The starting design was an 87-residue helical minibinder set against a bacterial DUF3052 domain-containing protein. All structures here were computed, and every effect on binding reflects a prediction model's assessment of the interface rather than a measurement.

Target sequence: MPKPAGYSGKPLWQKLGLKPGMSCLPLNSPGPYQALVDGAQDIDFVEKGPADLVHLFCPLRADLEAGIGPALAHVSPGGMLWVSWPKKSSALFRDLTEDMLREIILPTGWVDVKVCAVDSDWSGLKFLRRKTR

Starting binder sequence: DEEEEEEEEEDLRRKRRFIEQFRRHEEYVYEEAEDNGGGELEEELREAKREHRRIFYRFDLEDEEELEYLYEDYSDALDDILDKYRN

Predicted starting complex, target first:
């Protein structure tokens, strides 16, 4: 039986900030995304943006480099981006580190605001868009 | 005891990353606010930081579970302030 995500005992959908009425676009999810967020109510899971929450899974640095632009374009105004990468302790880990997420994403004008475990193999980092000048 | 020293260094690096994340998050809230409510925004940010001051001081933080809870709670507090002043 897998342990709950995070230390608060809150379900993952709550930690991600999913709320009733939101649209959600998972990208490259390693398994059924709706199983990860089981218990979320009134969520519109979509296959393309715009979406209030976009969740991009990146096994490799190359996946992040290729996927980040399209992922950002899918986020609706005022929405959020979650990016997940393998934990260093996971057998899935290859070359993508948390610091590399910041290296690649912060220059786009998005800022990191929250870290959480998604499951035993994946971590997540939440990004919000700064005003464009 | 080299293993113990490695764990302490990783804990410090992790804490620094969270502190930097919180600084960016707070700055984001300030930049995104439509107005500061006549000074109320600054007061709410100050209060949120005060309520989570243990993150910044090592005084009570040998409990890893409590530390993770504080990190999550502070992030959520900043998000709540953002929602209040963004609209």
């Amino acid at each position: 039986m897998p342990k709950p995500a995070g230390y608060s005992g809150k379900p993952l959908w709550q930690k991600l900030g999913l709320k009733p009425g939101m649209s959600c676009l998972p990208l490259n999810s390693p398994g059924p995304y709706q199983a990860l967020v089981d218990g979320a109510q009134d969520i519109d899971f979509v296959e393309k943006g715009p979406a209030d929450l976009v969740h991009l899974f990146c096994p490799l640095r190359a996946d992040l480099e290729a996927g980040i632009g399209p992922a950002l374009a899918h986020v609706s105004p005022g929405g959020m981006l979650w990016v997940s990468w393998p934990k260093k302790s996971s057998a899935l880990f290859r070359d993508l580190t948390e610091d590399m997420l910041r290296e690649i994403i912060l220059p786009t004008g998005w800022v990191d605001v929250k870290v959480c475990a998604v499951d035993s193999d994946w971590s997540g980092l939440k990004f919000l868009r700064r005003k464009t000048r | 005891d080299e293993e113990e020293e490695e764990e302490e260094e990783e804990d410090l690096r992790r804490k620094r990353r969270f502190i930097e994340q919180f600084r960016r998050h707070e700055e984001y809230v300030y930049e995104e606010a439509e107005d500061n409510g006549g000074g109320e925004l600054e007061e709410e940010l100050r209060e949120a930081k005060r309520e989570h001051r243990r993150i910044f001081y090592r005084f009570d933080l040998e409990d890893e579970e409590e530390l993770e809870y504080l990190y999550e709670d502070y992030s959520d507090a900043l998000d709540d302030i953002l929602d209040k002043y963004r609209n």

The binder lay with helices 1 and 3 against the target strand running from V111 to A117. On helix 1, F18 rested against target V115, Q21 and H25 hydrogen-bonded to the backbone of target V113, and R17 and R24 formed salt bridges with target E98 and D112. Helix 3 met the target loop at Y7 and S8, while its D76 and D79 paired with target lysines. Each design below mutated the parent sequence, meaning the best binder up to that point, and was compared with it.

## Design 1: R17V + R86L

With R17V + R86L, predicted binding was weaker. R17 on helix 1 had paired with target E98, whereas the short, neutral valine only grazed that patch. R86, at the end of helix 3, had little contact to lose. The missing salt bridge is a plausible cause, though the mutations were not separated. Neither was kept.

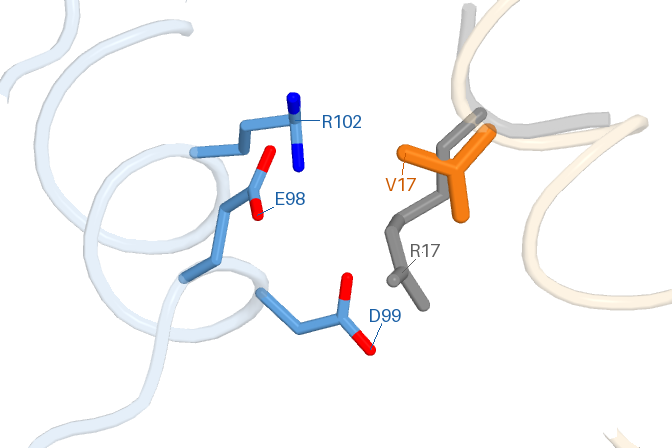
R17V near target E98, D99 and R102, with the old side chain gray, the new one orange and target residues blue. Dashes in these pictures mark polar contacts in a single prediction; the discussion ignores those that don't recur across predictions.

## Design 2: A33L

A33L came out behind in the prediction and was dropped. Neither alanine nor leucine at this helix 1 position held a contact with the target. Elsewhere, binder F18 lost target V115 and new salt bridges formed to target K131, but the contacts do not explain how the leucine acted.

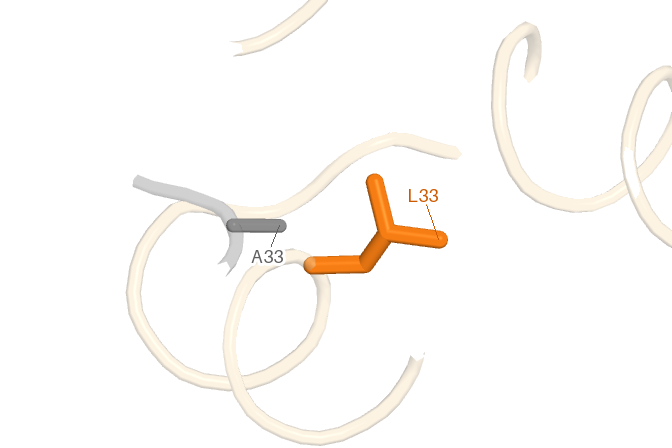
A33L, with the old binder laid onto the new pose and no target residue close enough to draw.

## Design 3: Q21M

The modelled interaction got stronger with Q21M. Glutamine had lain along target D112, V113 and K114, with a backbone hydrogen bond to V113. Methionine gave up that bond but extended the packing to V115, suggesting that a flexible, nonpolar chain suits this strand. The pose shifted, and binder R14 and F18 both reached target E98. This became the parent sequence.

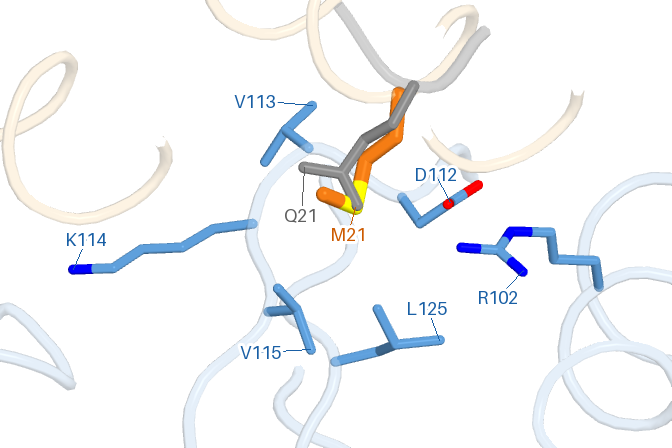
Q21M beside target R102, D112 to V115 and L125.

## Design 4: M21R + S75D

Predicted affinity fell with M21R + S75D. Arginine covered the same strand residues as methionine but brought a positive charge near target R102. On helix 3, aspartate retained serine's hydrogen bond to the target V115 backbone while losing its packing there. Either change could have been costly, and both were discarded.

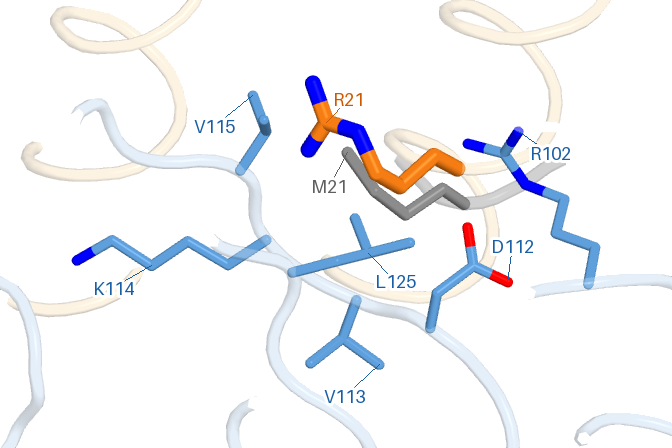
M21R beside target R102, D112 to V115 and L125.

## Design 5: R14G

R14G was predicted to be very harmful. Glycine removed the helix 1 side chain that had leaned against target E98 and formed a salt bridge with it. The pose moved, and binder F18 lost E98 too. Glycine also tends to loosen helices, so the cost may have been structural as well as electrostatic. R14 stayed.

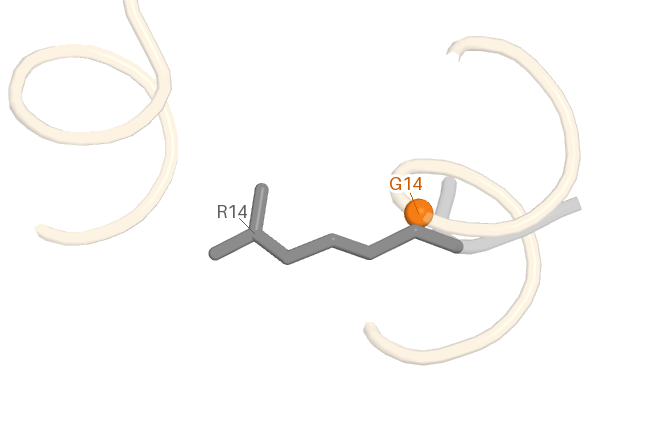
R14G, with the old binder laid onto the new pose and no target residue near enough to show.

## Design 6: D79E

D79E weakened the modelled interaction. Aspartate on helix 3 had sat against target K114 in a salt bridge, while glutamate, one carbon longer, paired with target K126 instead. The binder shifted and its R14 and F18 lost target E98. Reach apparently mattered as well as charge, and D79 was retained.

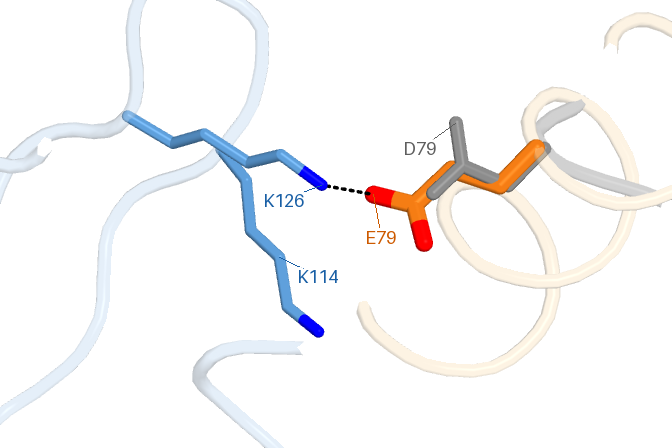
D79E with target K114 and K126.

## Design 7: M21I

Predicted binding was much weaker with M21I. Isoleucine lost all of methionine's packing along target D112 to V115 and touched R102 instead, in an altered pose. Being hydrophobic was evidently not enough: the shorter, branched chain probably could not lie along the strand. Methionine remained.

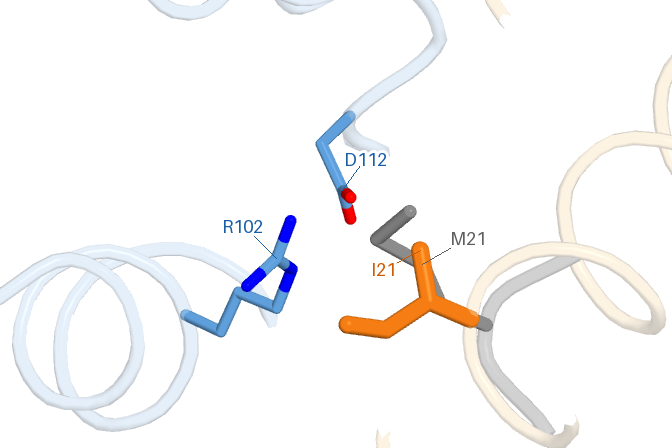
M21I near target R102 and D112, with the old binder laid onto the new pose.

## Design 8: D73K + S75G

D73K + S75G came out ahead in the prediction. Position 73 on helix 3 had no persistent target contact with either charge. Glycine at 75 gave up serine's packing and its hydrogen bond to the target V115 backbone, only brushing K114. Binder E65 gained a hydrogen bond to target S89, but R14 lost its salt bridge to target E98. These contacts do not explain the gain, and neither mutation can be credited alone. Both entered the parent sequence.

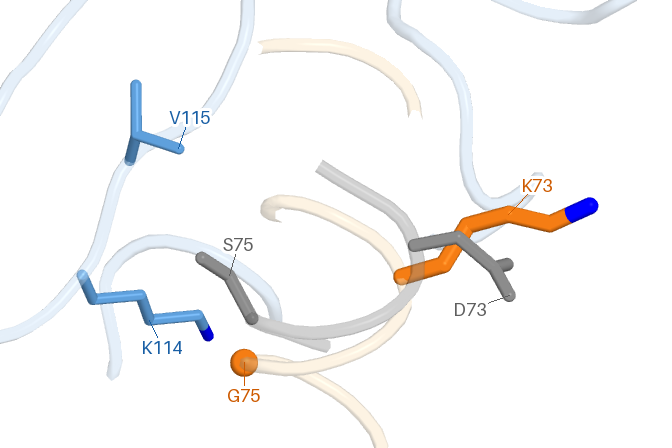
S75G and D73K, with target K114 and V115.

## Design 9: E68F

Predicted affinity rose with E68F. Glutamate on helix 3 had touched target Y7 and V115 and made polar contacts with K87 and S123. Phenylalanine kept only V115, but binder F18 regained that valine and R14 recovered its salt bridge to target E98. Surrounding the nonpolar valine with aromatic rings seems to have outweighed the lost polar contacts. The mutation was carried forward.

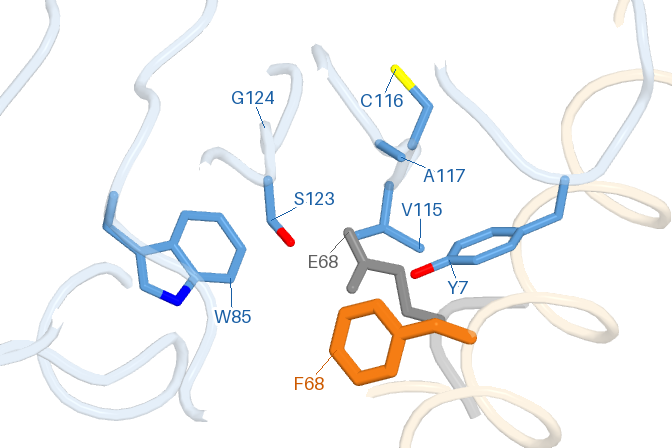
E68F among target Y7, W85, V115 to A117, S123 and G124.

## Design 10: Y71W

Y71W was predicted to be harmful. Tyrosine on helix 3 had rested against target V115, which tryptophan scarcely reached despite its size. The fused ring may have fitted poorly beside binder F18 and F68, so the tyrosine stayed.

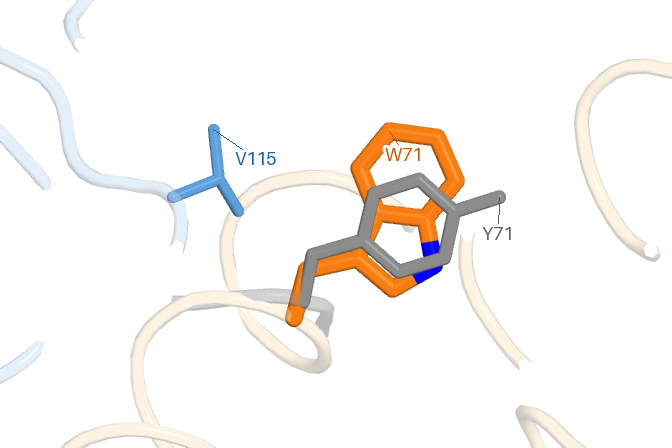
Y71W next to target V115.

## Design 11: D76S

With D76S, the modelled interaction got weaker. Aspartate on helix 3 had hydrogen-bonded to target S8, touched K10 and formed a salt bridge with K114. Serine managed only a hydrogen bond to K114. This lysine-rich patch appears to prefer a negative charge, and D76 was kept.

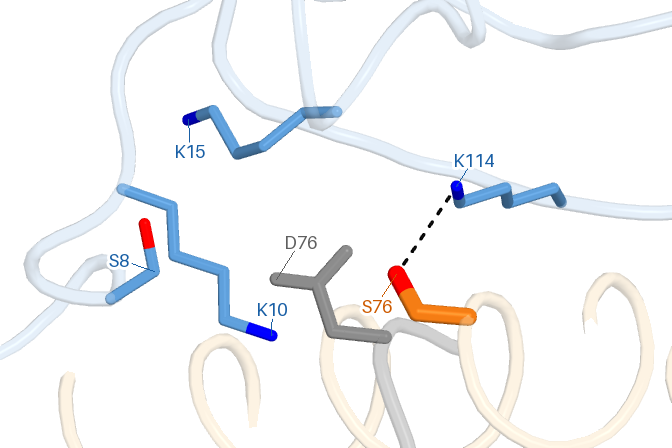
D76S with target S8, K10, K15 and K114.

## Design 12: E9R + Y71R

E9R + Y71R came out far behind in the prediction and was dropped. E9 on helix 1 had been clear of the target, whereas Y71 had covered target V115. The model could no longer place the binder reliably, leaving no new contacts to interpret. A charge beside the valine was a reasonable suspect, but this pair could not establish it.

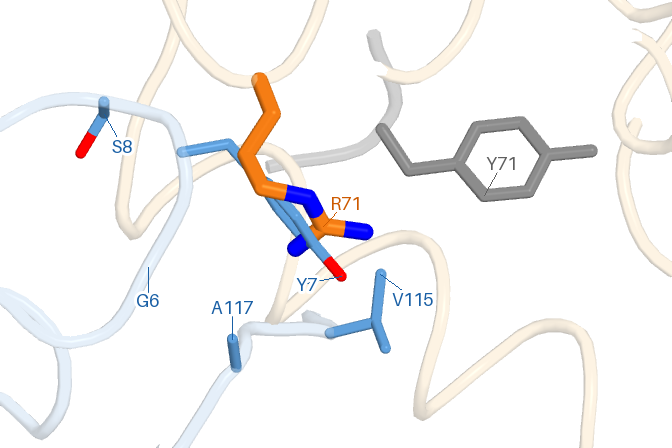
Y71R laid onto the earlier design's pose, with target G6, Y7, S8, V115 and A117.

## Design 13: M21Q + D76Q

Predicted affinity fell sharply with M21Q + D76Q. Glutamine at 21 hydrogen-bonded to target D112 but lost methionine's contact with V115. At 76, the neutral amide gave up the bonds to target S8 and K114, only skimming the lysines. Both losses echoed earlier comparisons, though their shares are unknown. The parent sequence stood.

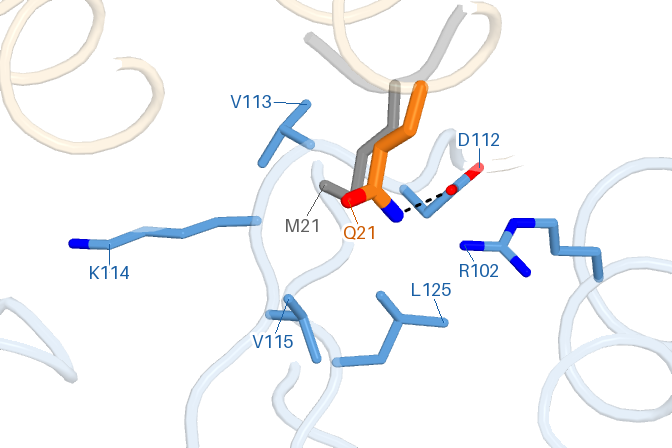
M21Q beside target R102, D112 to V115 and L125.

## Design 14: R13H + Y71R

The modelled interaction was far weaker with R13H + Y71R, and neither mutation was kept. R13 on helix 1 had made no lasting target contact, while arginine at 71 again replaced the ring against target V115. The binder's placement became uncertain. Two such results sharing Y71R pointed toward that mutation without isolating it.

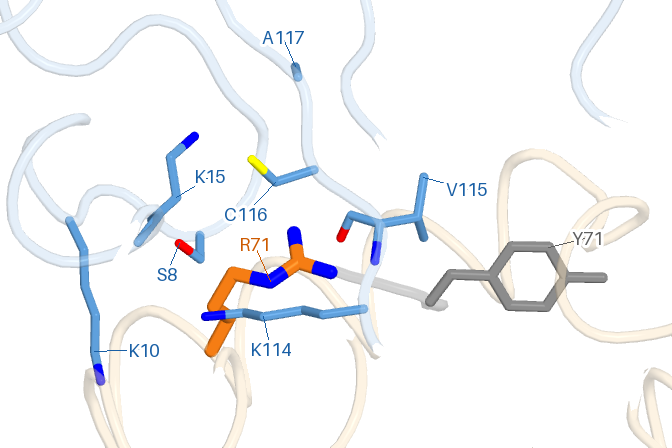
Y71R laid onto the earlier design's pose, with target S8, K10, K15 and K114 to A117.

## Design 15: R17V + E27L

R17V + E27L was predicted to be very harmful and was discarded. In the parent sequence, R17 lay against target D99 and R102, forming a salt bridge with D99 that valine cannot make. E27, also on helix 1, had no regular target partner. No dependable pose emerged. As in design 1, losing R17 may have mattered, but it was not changed alone.

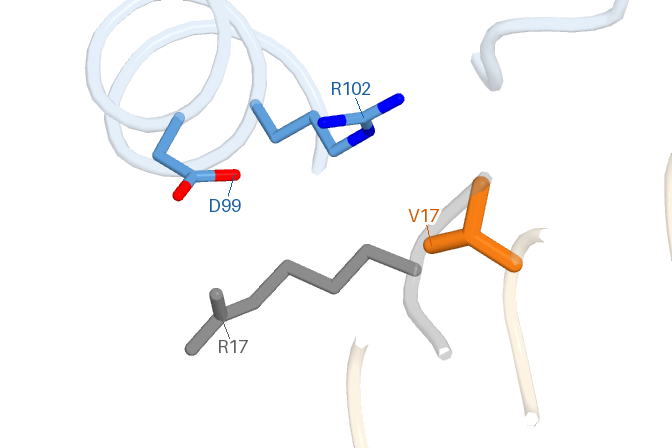
R17V laid onto the earlier design's pose, near target D99 and R102.

## Design 16: R24K + H25F

Predicted binding dropped steeply with R24K + H25F on helix 1. Lysine preserved the salt bridge to target D112 but lost arginine's hydrogen bond to that residue's backbone and its contact with V111. Phenylalanine still touched target V113 but could not reproduce histidine's backbone hydrogen bond. Together, the losses suggest that this stretch of target backbone needs polar partners. Both original residues stayed.

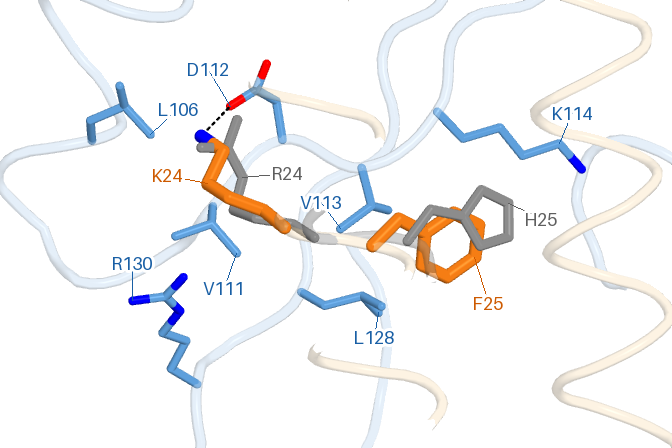
R24K and H25F with target L106, V111 to K114, L128 and R130.

## Design 17: F18K + E65Y

F18K + E65Y made the modelled interaction much weaker. F18 had nestled among target E98, R102 and V115, and E65 on helix 3 had hydrogen-bonded to target Y7. The variant had no trustworthy pose. Lysine would plausibly sit badly between an arginine and a valine, although E65Y may have contributed. The pair was dropped.

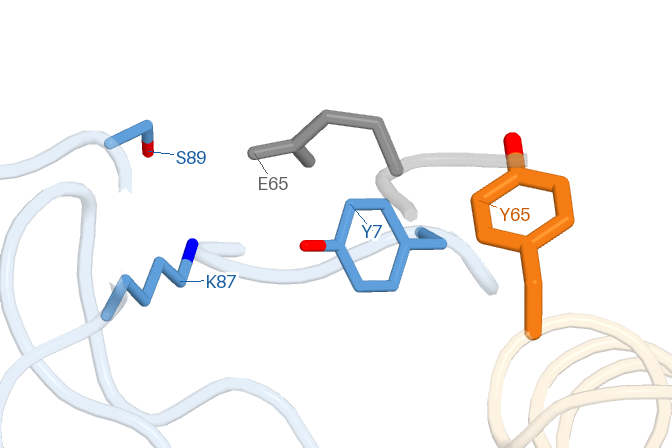
E65Y laid onto the earlier design's pose, with target Y7, K87 and S89.

## Design 18: Y71R

On its own, Y71R lowered predicted affinity greatly and was not kept. With arginine replacing the ring against target V115, the model again could not settle on a binding position. This mutation was therefore enough to account for designs 12 and 14, probably because it put a charge into a nonpolar cluster.

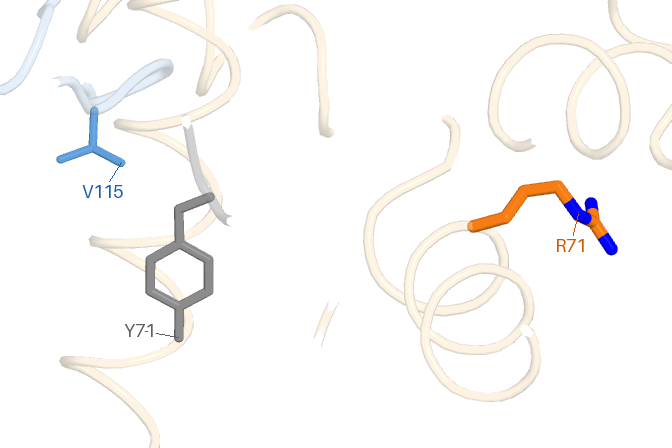
Y71R laid onto the earlier design's pose, beside target V115.

## The best design and what the target favors

Design 9 was the best overall, carrying Q21M + E68F + D73K + S75G. Its interface was modelled with confidence, and its predicted binding was far stronger than the starting design's.

Final binder sequence: DEEEEEEEEEDLRRKRRFIEMFRRHEEYVYEEAEDNGGGELEEELREAKREHRRIFYRFDLEDEEELFYLYEKYGDALDDILDKYRN

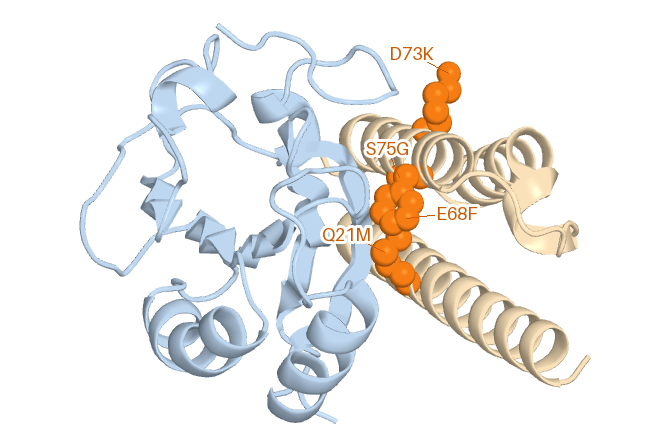
The final complex, with the target pale blue, the binder pale orange and side chains that differ from the start shown as orange spheres.

The predictions favor a nonpolar core around target V115, formed by binder F18, M21, F68 and Y71. Position 21 did best with flexible, unbranched methionine, position 68 with phenylalanine rather than glutamate, and position 71 with tyrosine.

Around that core, they favor matched polar groups. On helix 1, R14 and R17 faced target E98 and D99, while R24 and H25 hydrogen-bonded to the target backbone at D112 and V113, although only R14 was changed alone. On helix 3, the short, acidic D76 and D79 suited target K114. Binder E72, never mutated, engaged target Y7, S8, K15 and A117. Lysine at 73 and glycine at 75 were favored as a pair, for unclear reasons.

The predictions argue against arginine or tryptophan at binder position 71, isoleucine at 21, glycine at 14, a neutral residue at 76 and a longer acid at 79.